An exposed β-strand edge beside a greasy patch poses a mixed chemical problem: a binder must satisfy backbone hydrogen bonds, cover nonpolar side chains and accommodate the charges around them. Here that site belonged to a GTP-binding protein from the TACK group of archaea, and the binder was a 76-residue miniprotein. All structures and binding outcomes came from computational prediction, not measurement.

Target sequence: MLWKKEKPNFPEVEFDGERYYVVSIKDLANLDGYKVKFKGVVEDKPEVIYYAAGWAWSISSRIIEEDHGHMTVFRISGYEVRFKGVALVRKGEKVVIYGKIKDGCVEARVIEGQYAIFKS

Starting binder: EKAKKKAKKRRKQLRFLKEFVEEFVEDVGQEKELEKLLKIFDEFRKKGQDLSDLMEIVEQVFSFVSGTEVEFKDFQ

The two are predicted to dock like this:
């Protein structure tokens, strides 16, 4: 389609059946909506937040909210990284992030730390 | 010698696992499950056995409590 945006020109890798563009931090600003893999350093102590998932559930039944989760939030080079789950990485740790850029934030699905890999 | 290198690697693994469990408790809670892990941890330490089973147990408890899959990387 002639009006369709050109695909980014970056190498790609596959992880768990998903494809990610291998990029650097400086490239993230132009990749909103894309899945990316990049390296960075955790800037601040990650915050683990108890997240009430659901609104869910609703009003029409007696289903109680059964599925509450955690979210881990930290920053890399000014970008907020949000990981649905618990990622026990530390300030100053070098990490590899697999995630999607959305609204200037990184929705991380995999965080590979120096000693452990966390998957949402 | 190889025995010293193996013992150093084991001490490094034990220190990492202890710190990981402590940080997990600090951030997530669930002290009863983690107390069981610490007791098993001490038994492995005293007996000098391979820590692969302990690491797997920690991964399973972490997944159950946090809902997040964790895979520990090889230690060096």
């Amino acid at each position: 389609m002639l009006w369709k945006k050109e695909k980014p020109n970056f190498p790609e890798v596959e992880f768990d059946g998903e494809r990610y563009y291998v990029v650097s931090i400086k490239d993230l600003a132009n990749l909103d909506g894309y899945k990316v893999k990049f390296k960075g350093v955790v800037e601040d102590k990650p915050e683990v937040i108890y997240y009430a998932a659901g609104w869910a559930w609703s009003i029409s039944s007696r289903i109680i909210e059964e599925d509450h989760g955690h979210m881990t939030v930290f920053r890399i080079s000014g970008y907020e990284v949000r990981f649905k789950g618990v990622a026990l990485v530390r300030k100053g740790e070098k990490v590899v992030i697999y995630g999607k850029i959305k609204d200037g934030c990184v929705e991380a699905r995999v965080i590979e730390g120096q000693y452990a890999i966390f998957k949402s | 010698e190889k025995a010293k290198k193996k013992a150093k690697k084991r001490r490094k693994q034990l220190r990492f696992l202890k710190e990981f469990v402590e940080e997990f408790v600090e951030d997530v809670g669930q002290e009863k499950e983690l107390e069981k892990l610490l007791k098993i941890f001490d038994e492995f330490r005293k007996k000098g056995q391979d820590l692969s089973d302990l690491m797997e147990i920690v991964e399973q408890v972490f997944s159950f409590v946090s809902g997040t899959e964790v895979e520990f990387k090889d230690f060096q």

At the start, the binder's strand paired with target Ile117 and Lys119, while its first and third helices covered target Val86, Leu88 and Phe118. Below, residues belong to the binder unless assigned to the target.

## Candidate 1: positions 20 and 62

With Phe20 to His and Phe62 to His, predicted affinity decreased relative to the starting design. Both helical positions kept their contacts with target Leu88 and Phe118, and His62 added a hydrogen bond to the target's Val86 backbone. Burying two polar rings against this greasy patch probably cost more than the bond repaid.

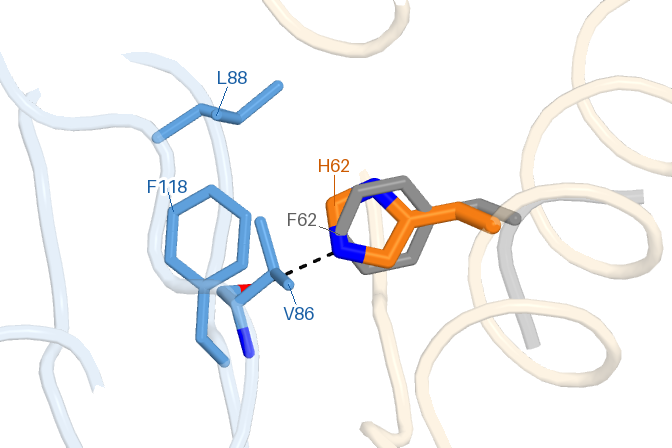
Phe62 to His beside target Val86, Leu88 and Phe118, with the old side chain gray, the new one orange and target residues blue. Dashes in these pictures mark polar contacts in a single prediction; the description keeps to bonds found in a majority of the models.

## Candidate 2: position 16

There was reason to expect that Phe16 to Tyr made binding stronger. The first-helix ring still lay against target Tyr115 and now reached target Arg90, although Glu23 lost its salt bridge to that arginine. A hydroxyl plausibly suited this partly polar rim. This became the running best.

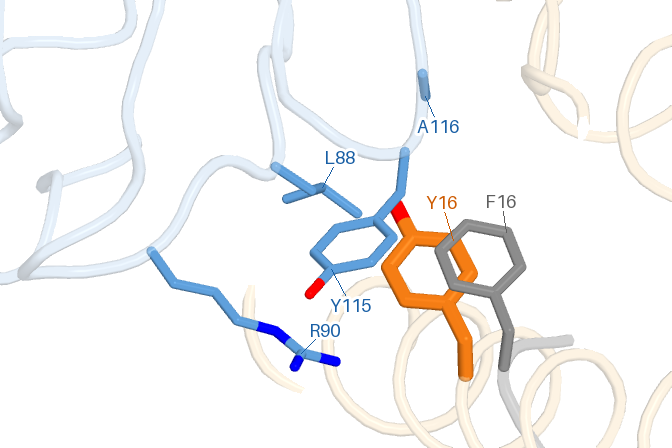
Phe16 to Tyr near target Arg90 and Tyr115.

## Candidate 3: positions 27, 62 and 69

The variant with Asp27 to Ile, Phe62 to Tyr and Glu69 to Val looked, in the prediction, like a better binder than the running best. Ile27 met target Val48 with hydrocarbon instead of charge. Tyr62 hydrogen-bonded to the target's Val86 backbone, as histidine had, but retained a large, mostly nonpolar ring. Strand residue Val69 kept its backbone bond to target Lys119 while losing the other contact there. All three were carried forward, their separate contributions unknown.

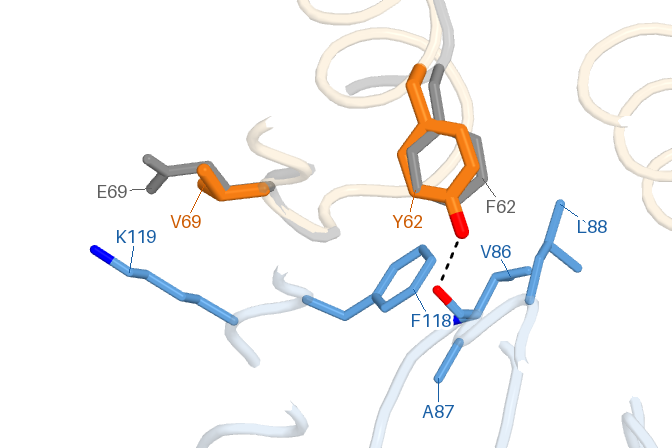
Phe62 to Tyr and Glu69 to Val near target Val86, Leu88, Phe118 and Lys119.

## Candidate 4: positions 20 and 70

Computed affinity fell following Phe20 to Val and Val70 to Ile. Val20 lost target Phe118 and only grazed target Leu88. On the strand, Ile70 reached target Ala116 as well as Phe118, while Phe72 lost touch with that alanine. Either replacement could have been responsible.

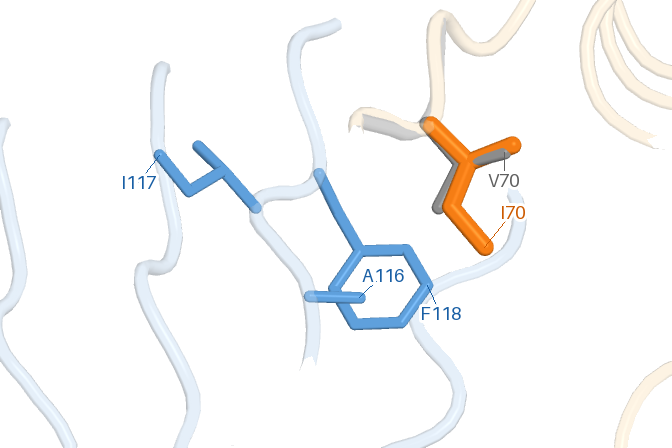
Val70 to Ile beside target Ala116 and Phe118.

## Candidate 5: positions 5 and 70

Lys5 to Glu with Val70 to Ile was expected to weaken binding. Position 5, in the first helix, made no lasting target contact in either form, and Ile70 again extended to target Ala116. Suspicion fell on the recurring isoleucine, although the charge reversal could also have mattered.

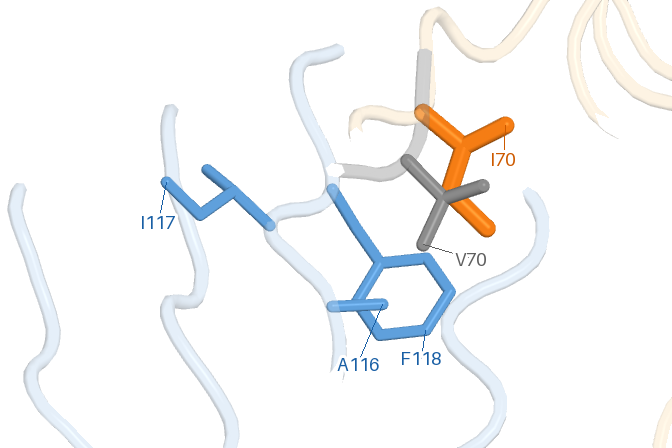
Val70 to Ile against target Ala116, Ile117 and Phe118.

## Candidate 6: positions 9 and 20

The Lys9 to Ala, Phe20 to Val variant was modelled as a better binder than the running best. The contacts did not explain this: position 9 stayed off the target, and Val20 gave up close contact with target Leu88 and Phe118. Alanine may have favored the first helix, but neither replacement was tested alone. Both were kept.

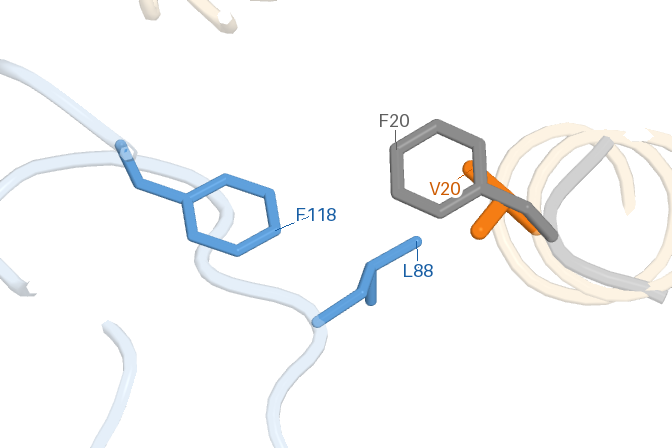
Phe20 to Val near target Leu88 and Phe118.

## Candidate 7: position 70

Predicted affinity dropped following Val70 to Ile alone. Isoleucine added target Ala116 to the existing contact with target Phe118, while Phe72 again lost that alanine. The extra carbon probably crowded the paired strands, a reminder that a new contact need not improve the fit.

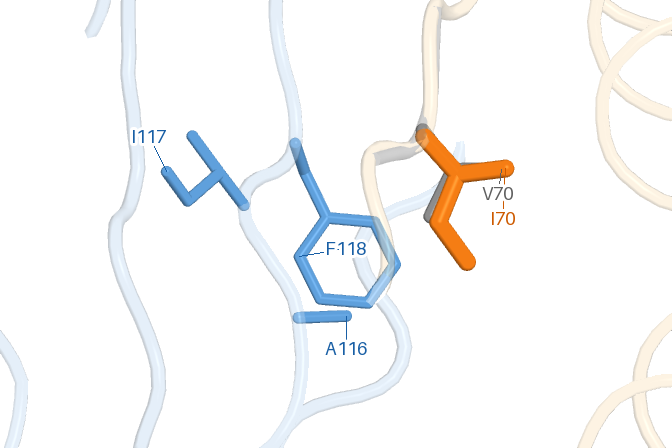
Val70 to Ile next to target Ala116 and Phe118.

## Candidate 8: positions 28, 70 and 73

There was reason to expect much weaker binding from Val28 to Tyr, Val70 to Ile and Lys73 to His. Tyr28, in the first helix, gained a hydrogen bond to target His70. Loop residue His73 kept its bonds to the target backbone but lost lysine's salt bridge to target Glu112. That loss may have compounded the isoleucine's penalty.

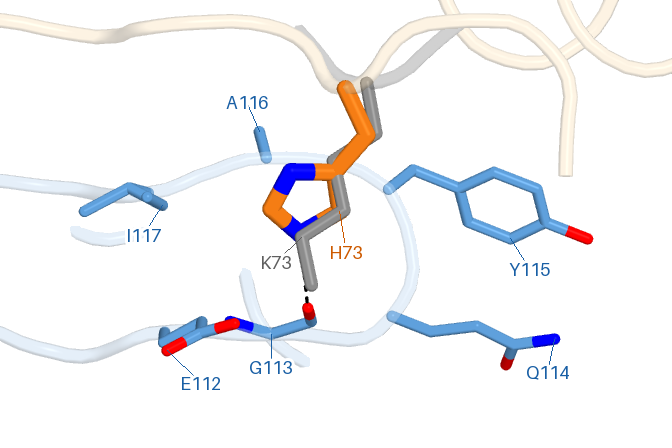
Lys73 to His among target Glu112, Gly113 and Tyr115.

## Candidate 9: positions 75 and 76

The variant with Phe75 to Pro and Gln76 to Asp looked, computationally, like a far worse binder. Phe75, in the tail, had rested against target Tyr115, whereas proline made no stable contact. Position 76 was uninvolved either way, so the missing aromatic ring was the likelier cause.

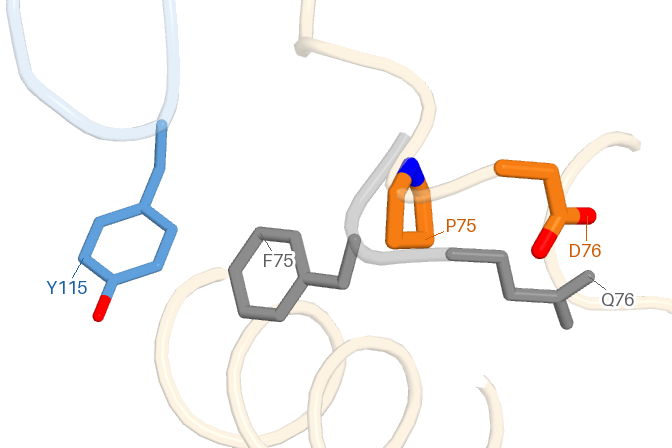
Phe75 to Pro and Gln76 to Asp near target Tyr115.

## Candidate 10: positions 13, 19 and 45

Modelled affinity decreased sharply following Gln13 to Met, Glu19 to Asp and Arg45 to Glu. In the first helix, the shorter Asp19 lost the salt bridge to target Arg90, and Met13 newly touched target Tyr115 as Phe75 left it. Either could have hurt. Position 45, in the second helix, remained outside the interface.

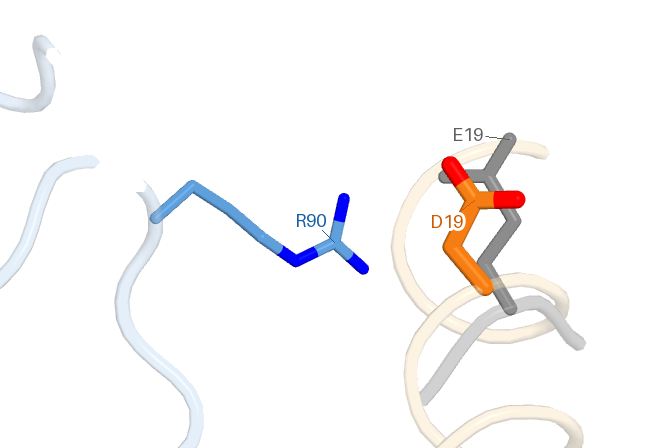
Glu19 to Asp opposite target Arg90.

## Candidate 11: positions 12 and 71

Lys12 to Glu with Glu71 to Lys was expected to leave binding about the same. Position 12 made no persistent target contact. Lys71 lost the salt bridge to target Lys119 but preserved the backbone bond to target Ile117, suggesting that strand pairing mattered more than charge here. Neither replacement was kept.

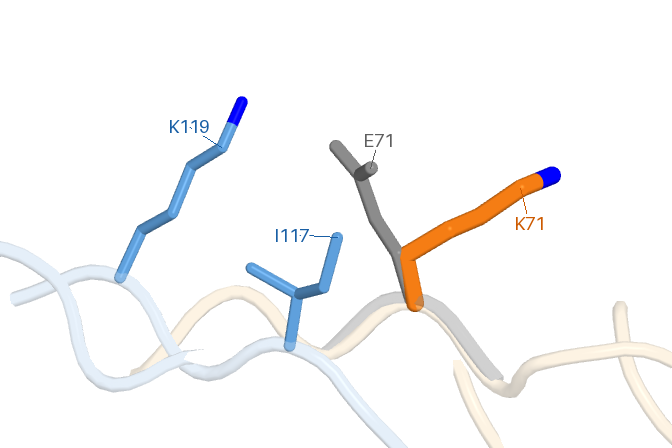
Glu71 to Lys beside target Ile117 and Lys119.

## Candidate 12: positions 64 and 71

The Phe64 to Glu, Glu71 to Lys variant was predicted to bind about as well as the running best, which stayed in place. Position 64, in the third helix, did not engage the target, and the bridge to target Lys119 again appeared dispensable.

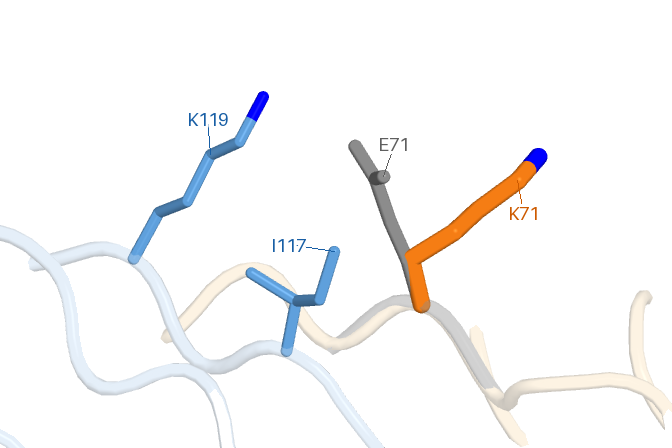
Glu71 to Lys facing target Ile117 and Lys119.

## Candidate 13: positions 13, 18 and 71

Computed affinity fell steeply following Gln13 to Met, Lys18 to Arg and Glu71 to Lys. Position 18 stayed clear of the target, and Lys71 behaved as it had when tolerated. That pointed toward Met13, which again met target Tyr115 while Phe75 lost it.

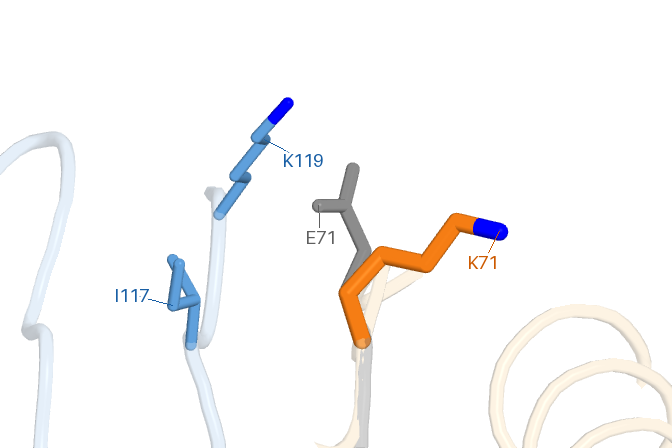
Glu71 to Lys alongside target Ile117 and Lys119.

## Candidate 14: positions 13 and 70

There was reason to expect that Gln13 to Met with Val70 to Ile made binding far weaker. Ile70 reached target Ala116 as before. As in every Met13 candidate, Phe75 lost target Tyr115 and Lys73 lost target Ile117, suggesting that methionine displaced the binder's tail, though it was never tested alone.

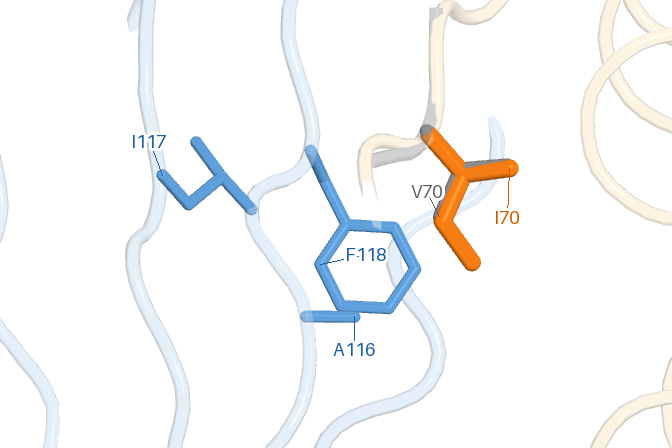
Val70 to Ile by target Ala116 and Phe118.

## Candidate 15: position 16

The Tyr16 to Phe variant looked, in the model, like a much worse binder. The ring still touched target Tyr115, but the salt bridge to target Arg90 passed from Glu19 to Glu23, and Lys73 lost target Ile117. The hydroxyl had made no steady hydrogen bond to the target, so its benefit was perhaps indirect.

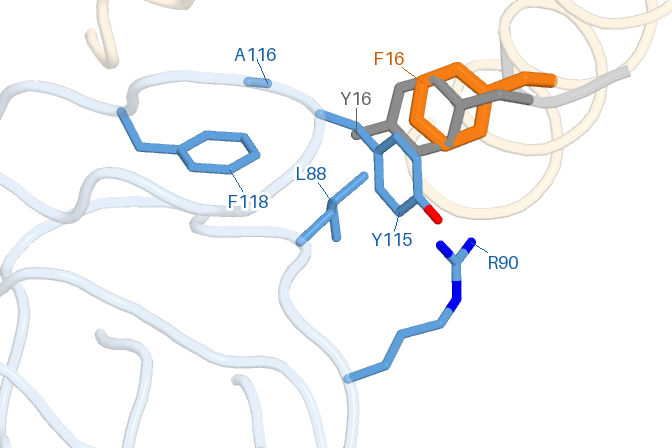
Tyr16 to Phe near target Leu88, Arg90 and Tyr115.

## Candidate 16: positions 16 and 68

Predicted affinity decreased greatly following Tyr16 to Ile and Thr68 to Tyr. The binder could not be placed reliably, so its new contacts were unknown. The replacements removed the ring beside target Tyr115 and a small loop residue that had nestled against target Phe83 and Phe118 while hydrogen-bonding to the target's Val86 backbone.

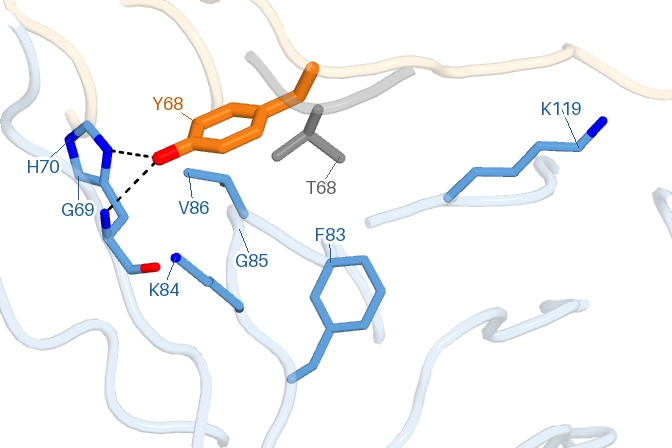
Thr68 to Tyr, in an uncertain pose, near target Phe83, Gly85 and Val86.

## Candidate 17: position 19

Glu19 to Ile was expected to make binding much weaker. Isoleucine only brushed target Arg90, where glutamate had formed a salt bridge. Together with the aspartate candidate, this suggested that the position needed both negative charge and reach.

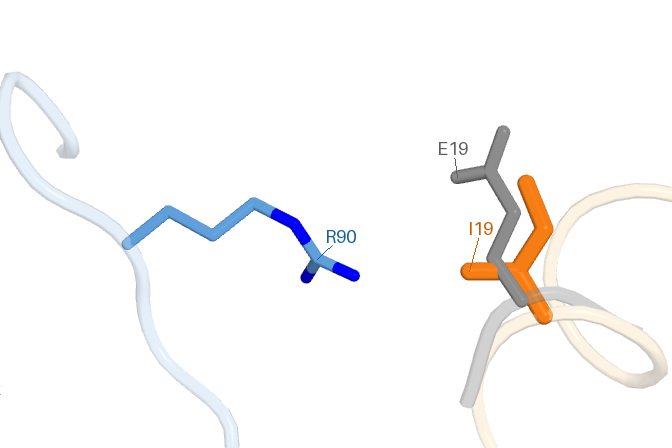
Glu19 to Ile opposite target Arg90.

## What the predictions favored

Candidate 6 was the overall best, with a confidently modelled interface and far stronger predicted binding than the start. It carried Lys9 to Ala, Phe16 to Tyr, Phe20 to Val, Asp27 to Ile, Phe62 to Tyr and Glu69 to Val.

Final binder: EKAKKKAKARRKQLRYLKEVVEEFVEIVGQEKELEKLLKIFDEFRKKGQDLSDLMEIVEQVYSFVSGTVVEFKDFQ

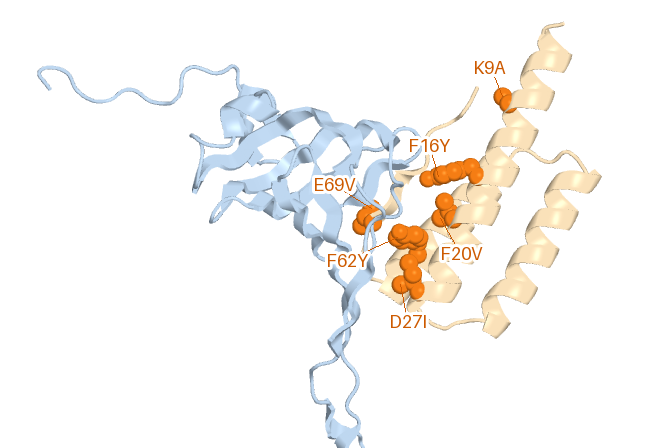
The final complex, with the target pale blue, the binder pale orange and side chains that differ from the start as orange spheres.

The predictions favored a binder strand paired with target Ile117 and Lys119, with valine at 70 and some freedom of charge at 71. Single replacements gave the clearest support for Val70, for Tyr16 beside target Tyr115, and for Glu19 opposite target Arg90. Combined replacements suggested Tyr62 over the greasy patch, nonpolar Ile27 against target Val48, compact Thr68 near target Phe83, positive Lys73 at target Glu112 and aromatic Phe75 on target Tyr115.

The predictions disfavored extra bulk at 70, removal of the hydroxyl at 16 and loss of the long acidic side chain at 19. Less conclusively, they argued against methionine at 13, proline at 75 and paired histidines on the nonpolar patch.